The target is a pyridoxamine 5'-phosphate oxidase-related FMN-binding protein from Actinomycetes.

Target sequence: MSESPTSPVESTTASAEGLKHGELSGKADDPVIWLATVSQAGQPSIRPVWFVLHEGKLVTFSTPKAWKVRHVQANPAVSVTFHTDRAAKSVLVVTGRAEVTLEGTPPSAIPAYWKKYETEMNHYGYTPERFDELYPVRITITPDKSWGW

Starting minibinder sequence: MKISDEEFDSLVSYVAQELGVDEKEFKEKVSNPKNRKLLLKRHEEGGPPEELWGNVVEEILKN

Modelled complex:
């Protein structure tokens, strides 16, 4: 078993973002993130969503009128966590800002997204075109801070 | 697996909110026993992420 070469660059610094990209890359194959959004009234809500890592950011797609879209449009502050075991031996929490893109950025524009979920896509009867029609809204989460163990 | 009326109402609200469909309209649609079965069948397969629900919700809304 070989060890990956150590990167000479910490991908995050205290002065820039506070997020270590290597920690995110280890979660790339996780099936969901747990995405917390805040309503206009200040109420947090959380749900699991599919996601892909794309250019150092977390990307998920949504239907146009989902509550999480309205939440992000009103308040871009988000928090994300990942599945862990019963004893919480592996925890990663990421906070950051989310941005909604309404047009021109369908799921099929990121081929890695389809590839990641292809088994589920096929099982539930999606095609790339059909999924693009149902979930055309891109939510891009730019990490700011992370912590965990 | 049995689901209580309270659990069903919670599921309906979750699905409506996360798929962005009108909750009152969706509740009316799932009061139809055929649509209730469609929703419950999808629920029994597991997996809560909204991406797993798009096709069945659209079917329910169309009747």
């Amino acid at each position: 078993m070989s060890e990956s070469p150590t990167s000479p660059v910490e991908s995050t610094t205290a002065s820039a973002e506070g997020l270590k990209h290597g920690e995110l890359s280890g979660k790339a194959d996780d099936p969901v993130i747990w995405l917390a959004t805040v309503s206009q009234a200040g109420q947090p809500s959380i749900r699991p969503v599919w996601f892909v890592l794309h250019e150092g950011k977390l990307v998920t797609f949504s239907t146009p009128k989902a509550w999480k879209v309205r939440h992000v449009q009103a308040n871009p502050a988000v928090s994300v966590t990942f599945h862990t075991d019963r004893a919480a031996k592996s925890v990663l929490v990421v906070t950051g800002r989310a941005e909604v893109t309404l047009e021109g950025t369908p799921p099929s524009a990121i081929p890695a997204y389809w590839k990641k979920y292809e088994t589920e896509m096929n099982h539930y009867g999606y095609t790339p075109e059909r999924f693009d029609e149902l979930y055309p809204v891109r939510i891009t989460i730019t990490p700011d801070k992370s912590w965990g163990w | 697996m049995k689901i209580s009326d309270e659990e069903f109402d919670s599921l309906v609200s979750y699905v409506a909110q996360e798929l962005g469909v009108d909750e009152k309209e969706f509740k009316e649609k799932v009061s139809n026993p055929k649509n209730r079965k469609l929703l419950l069948k999808r629920h029994e397969e597991g997996g809560p992420p909204e991406e797993l629900w798009g096709n069945v919700v659209e079917e329910i809304l169309k009747n």

All structures and outcomes here are computed, with a prediction rather than an assay deciding each comparison.

The first step makes G46A in a binder loop. Due to this substitution, the predicted interaction is reinforced. Glycine only grazes target Y124, whereas alanine rests against it, and the backbone of neighbouring binder E45 gains a hydrogen bond to the same tyrosine. The methyl group probably supplies a small nonpolar surface for the ring and may also steady the loop. The G46A design becomes the incumbent, the best so far and the basis for further substitutions until it is displaced.

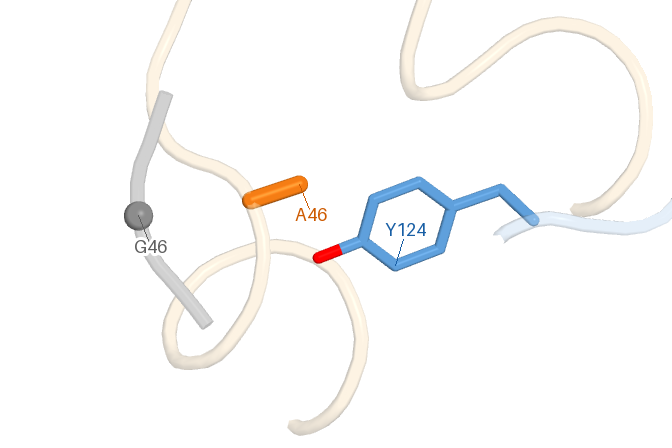
G46A beside target Y124, with the old side chain in gray, the new one in orange and the target in blue. Here and below, any dashes link polar atoms that lie close in one sampled model; the text goes by what most predictions agree on, which may be fewer bonds.

After E51K, in helix 4, the binder is expected to lose affinity relative to the incumbent. The glutamate lies against target V49, W50, F131 and Y135 and hydrogen-bonds to the backbone of W50. Lysine preserves the aromatic contacts but gives up V49 and that bond. Its methylene chain can apparently stand in for the stem of glutamate, but its amine cannot accept a hydrogen bond as a carboxylate does.

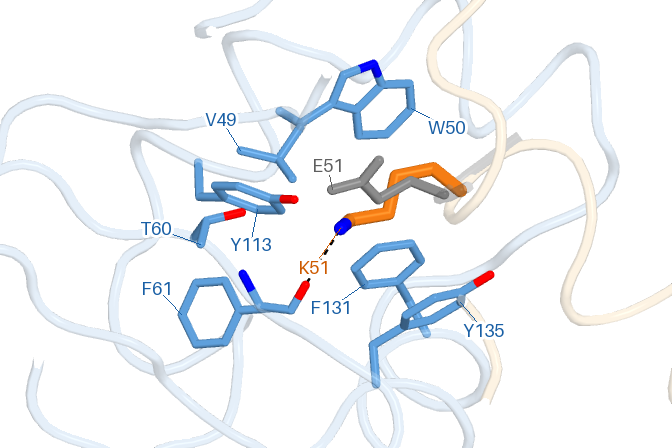
E51K among target V49, W50, F131 and Y135.

The E51L variant, modelled in complex with the target, appears to be a far weaker binder. Leucine retains neither the glutamate's packing nor its bond to target W50, leaving only a hydrogen bond from its own backbone to target Y135. Aromatic surroundings do not guarantee a fit for a hydrophobic residue, and this shorter, branched side chain may lack the necessary reach.

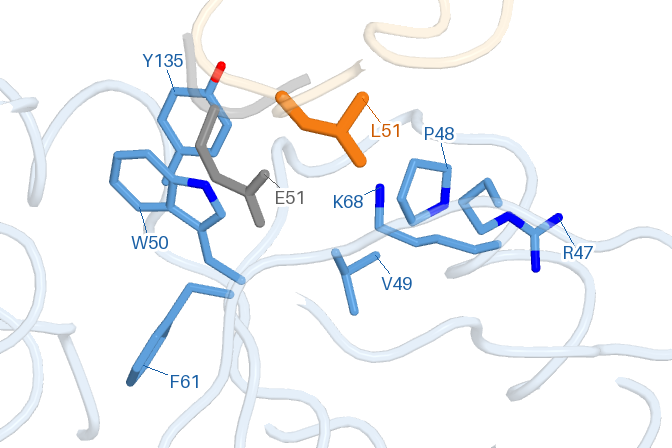
E51L with target V49, W50, F61 and Y135.

Incorporating E18Y, in helix 1, is predicted to reduce affinity sharply. Binder E18 forms salt bridges with target R47 and K68, and its backbone also hydrogen-bonds to K68. Tyrosine still leans on R47 but makes none of these polar interactions, which suggests that contact alone cannot replace a negative charge at this basic patch.

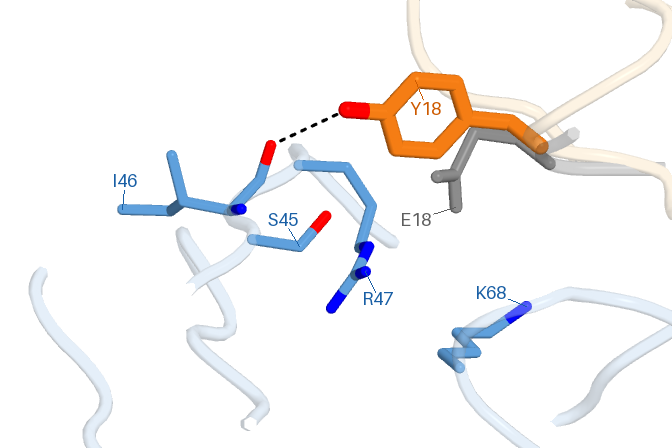
E18Y near target R47 and K68.

For the modelled complex, the helix 4 pair E50I and G54K is a strongly affinity-reducing change. Isoleucine removes the salt bridge from binder position 50 to target K68. Lysine keeps the glycine's backbone hydrogen bonds and adds contacts with target T63, L134 and Y135. The cost could lie in depriving K68 of a polar partner or in placing a bulky charge where the helix runs close to the target; the pair does not distinguish them.

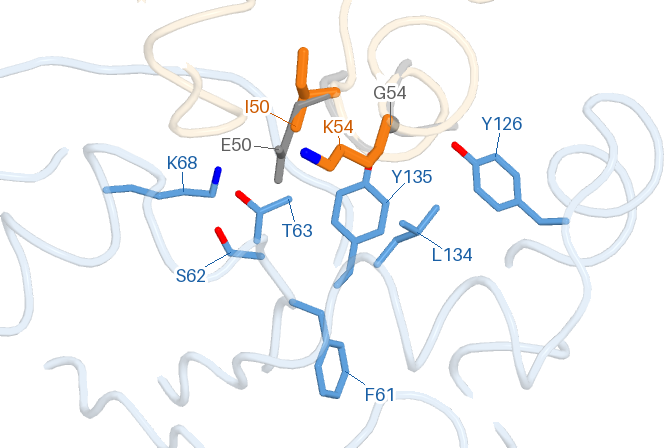
E50I and G54K with target T63, K68, L134 and Y135.

Due to Q17L, in helix 1, the computed interaction is severely undermined. Locally little changes, since both residues lie against target W67 and share a main-chain hydrogen bond with it. However, adjacent binder E18 loses its salt bridge and backbone bond to target K68, and binder N55 loses a backbone bond to target Y126. Glutamine may therefore help indirectly, by keeping its neighbour in position.

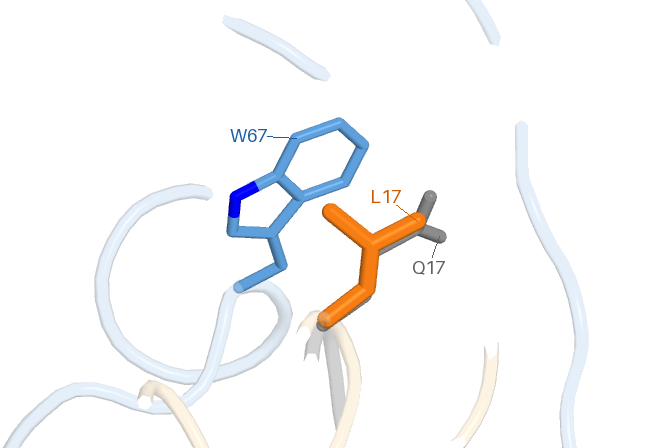
Q17L beside target W67.

After R42Q in helix 3 and P49Q in the following loop, the binder shows a predicted gain in affinity over the incumbent. Binder position 42 largely withdraws from target Y124, while position 49 exchanges contacts with target V32 and W50 for contact with target P48. Binder E50 also gains hydrogen bonds to target S62 and the backbone of target T63. Removing the proline may let the start of helix 4 settle differently, although neither substitution can be credited alone. Both join G46A in the incumbent.

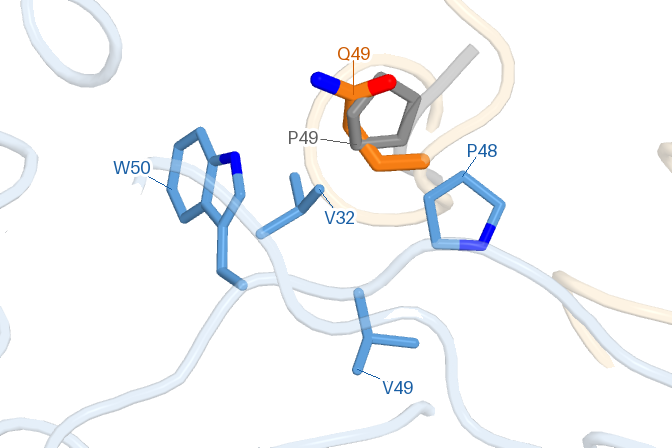
P49Q with target V32, P48 and W50.

The variant combining A46L and E50D, modelled with the target, seems to bind much more weakly. Leucine in the loop touches target Y124, as alanine does. Aspartate keeps the salt bridge to target K68 but loses the glutamate's bonds to target S62 and T63 and its packing against target S62 and Y135. Excess bulk in the loop, a poorly placed carboxylate, or both could be responsible.

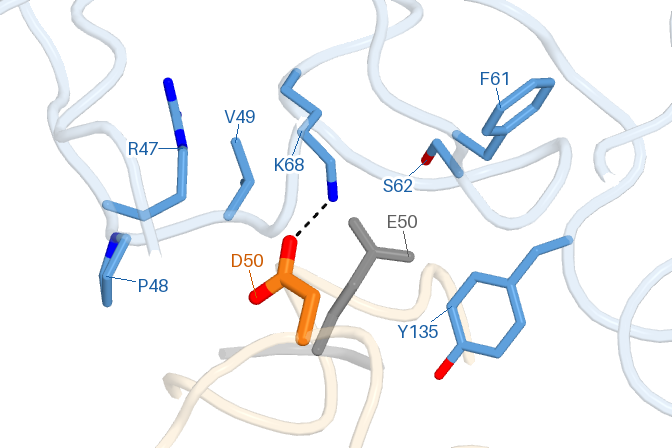
E50D with target S62, K68 and Y135.

Incorporating E51P and N55L together in helix 4 is expected to lower affinity greatly. Proline touches the target's aromatic cluster but lacks the glutamate's bond to the target W50 backbone. Leucine replaces the asparagine's hydrogen bonds to target Y124 and R130 with packing across target G125, Y126 and L134. Both positions surrender polar interactions, so this step alone cannot apportion the loss.

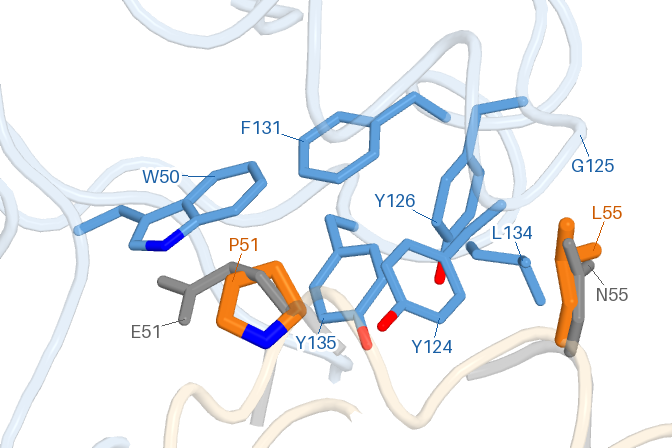
E51P and N55L with target W50, Y126, F131 and L134.

For the binder in complex with the target, E50S is predicted to be an affinity-enhancing change. Serine gives up the glutamate's contacts with target S62 and T63 and holds target K68 through a hydrogen bond instead of a salt bridge. The backbone of binder E51 meanwhile gains a bond to target Y135. A neutral polar group may satisfy the lysine without the cost of stripping water from a carboxylate. E50S is carried forward.

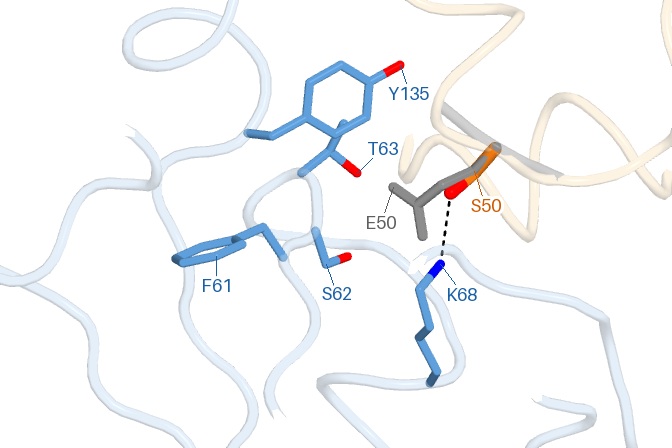
E50S with target S62, T63, K68 and Y135.

With E58D, farther along helix 4, the modelled interaction is essentially undisturbed. Either acid forms a salt bridge with target R130, whose flexible side chain presumably absorbs the difference in length. The incumbent keeps E58.

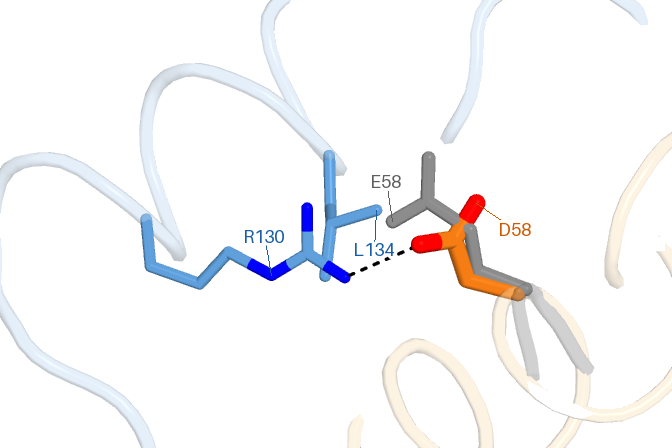
E58D near target R130 and L134.

After E18H, the binder is predicted to suffer a large loss in affinity relative to the incumbent. The variant cannot be placed reliably on the target, so its contacts are unknown. Histidine is mostly uncharged at neutral pH and would probably be a poor replacement for the acid that bridges target R47 and K68.

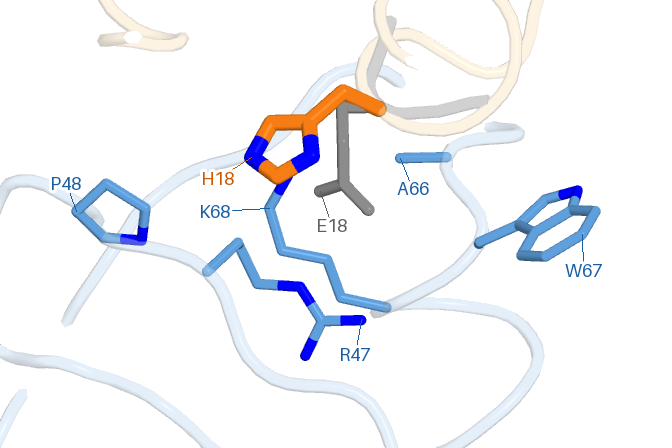
E18H laid onto the incumbent's pose, near target R47, W67 and K68.

Modelled in complex, the variant carrying E18I and W53F looks like a far weaker binder. Isoleucine forfeits the salt bridges and merely brushes target T63, A66 and K68. At binder position 53, in helix 4, either aromatic residue makes only glancing contact with target Y126 and Y135. The missing acid is the likelier cause, though an effect of W53F on the binder's own fold is not excluded.

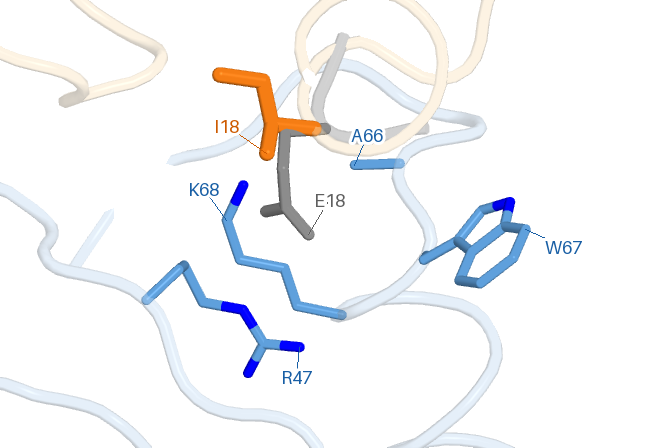
E18I with target R47, A66 and K68.

Incorporating N55L alone is not expected to alter affinity appreciably. The asparagine's hydrogen bonds to target R130 and the backbone of target Y124 and G125 give way to leucine packing against target G125, Y126 and L134, apparently an even trade. This points to E51P as the main liability in the earlier pair, although the incumbent has since acquired E50S. N55 stays.

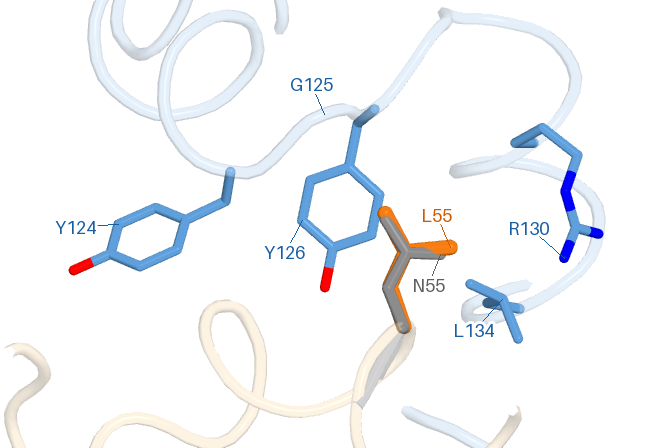
N55L with target Y124, G125, Y126, R130 and L134.

For the computed complex, E18D is an affinity-reducing change. Aspartate maintains the salt bridges to target R47 and K68, but its backbone no longer bonds to K68, and new hydrogen bonds from binder Y14 and Q17 to R47 do not make up the difference. The penalty is milder than with tyrosine or histidine, suggesting that charge matters most and that the length of glutamate refines the geometry.

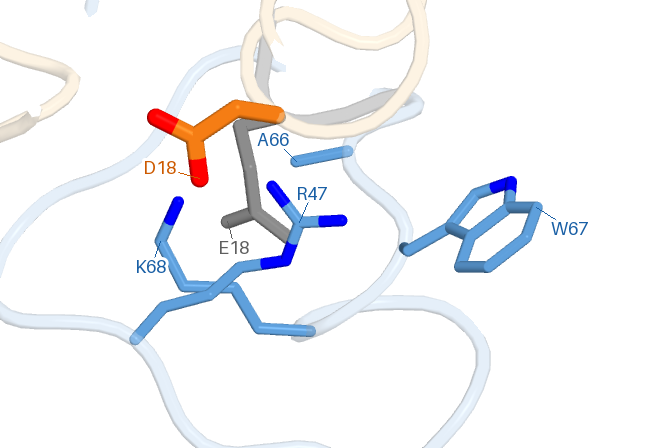
E18D near target R47 and K68.

Due to E51G, the predicted interaction is badly undermined. Without a side chain, binder position 51 loses its packing against target V49, W50 and F131 and its bond to the W50 backbone. Binder E18 and S50 also lose hydrogen bonds to target K68. The glutamate thus seems to seat the surrounding interface, and glycine may additionally loosen the helix.

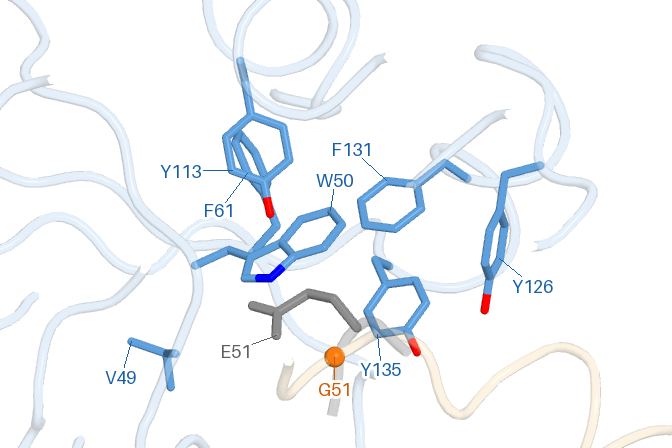
E51G among target V49, W50, Y126, F131 and Y135.

After E18I and L52F together, the binder's computed affinity falls far below the incumbent's. Isoleucine again abandons the salt bridges to target R47 and K68. Phenylalanine, in helix 4, keeps the leucine's contacts with target W50 and Y124 and also reaches target E120. The recurrence of E18I in a large loss implicates the missing charge, leaving the effect of L52F itself unresolved.

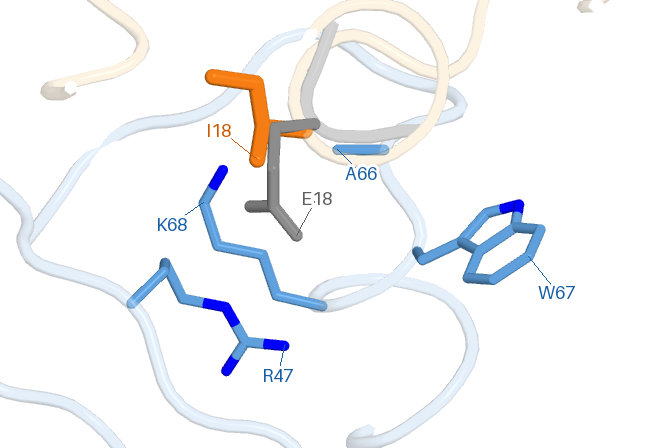
E18I beside target R47, A66, W67 and K68.

The variant with K37E and S50Q, modelled with the target, is seemingly no different as a binder. Binder position 37, in helix 3, has no lasting contact with the target in either form. Glutamine at 50 preserves the hydrogen bond to target K68, adds another to the backbone of target F61, and nestles against target V49, K68 and Y135, while binder E51 loses its backbone bond to Y135. The richer contacts bring no net gain in this pair, and neither substitution is adopted.

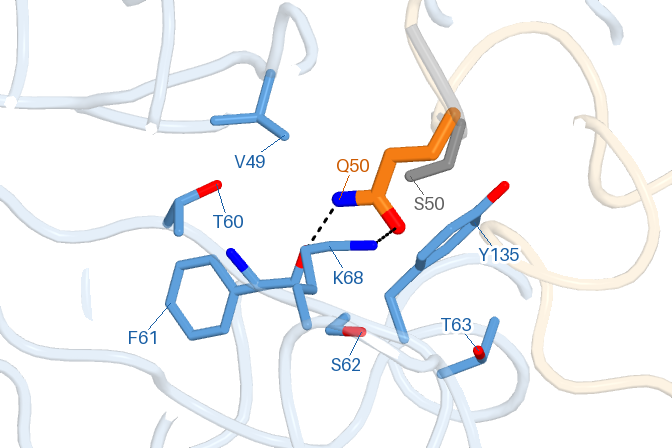
S50Q with target V49, F61, K68 and Y135.

Incorporating E18Y and L19Y in helix 1 is predicted to reduce affinity steeply. Binder Y18 lies against target R47 and V49 without the salt bridges. Binder Y19 keeps the leucine's backbone bond to target T63 and adds packing against that residue and target Y135. Since E18Y alone is already costly in an earlier incumbent, the added aromatic surface appears unable to compensate for the lost acid.

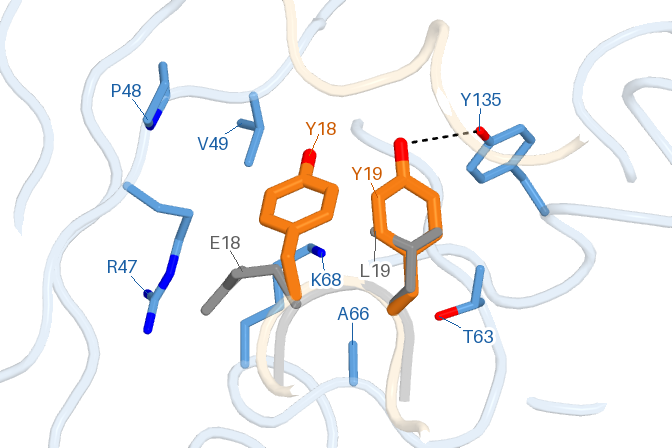
E18Y and L19Y with target R47, V49, T63, K68 and Y135.

The best design overall carries G46A, R42Q, P49Q and E50S. It is predicted to bind far better than the starting design, and its interface is modelled with confidence.

Final sequence: MKISDEEFDSLVSYVAQELGVDEKEFKEKVSNPKNRKLLLKQHEEAGPQSELWGNVVEEILKN

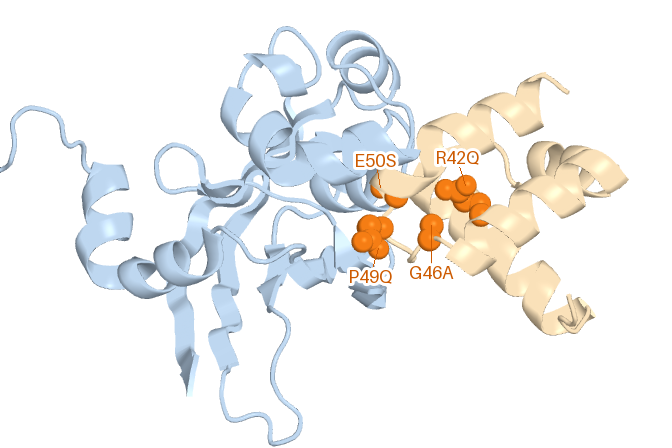
The final complex, with the target in pale blue, the binder in pale orange and the side chains that differ from the start as orange spheres.

The predictions favor a binder anchored by glutamates at positions 18 and 51. Binder E18 offers the charge and reach to engage target R47 and K68, while binder E51 lies along target V49, W50 and F131 and bonds to the W50 backbone. Every variant that replaces either fares worse, with aspartate at 18 and lysine at 51 costing least. Glutamine is also strongly preferred to leucine at binder position 17, beside target W67.

Around these anchors, the predictions favor alanine at binder position 46 against target Y124, a neutral hydrogen-bonding residue such as serine at 50 for target K68, and glutamines at 42 and 49, which are supported only as a pair. There is latitude at binder position 55, which accepts asparagine or leucine, and at 58, which accepts either acid. Leucine at 46, isoleucine or aspartate at 50 and lysine in place of G54 warrant caution, although each appears only alongside another substitution. Above all, the predictions argue against trading the polar interactions of either anchoring glutamate for hydrophobic bulk.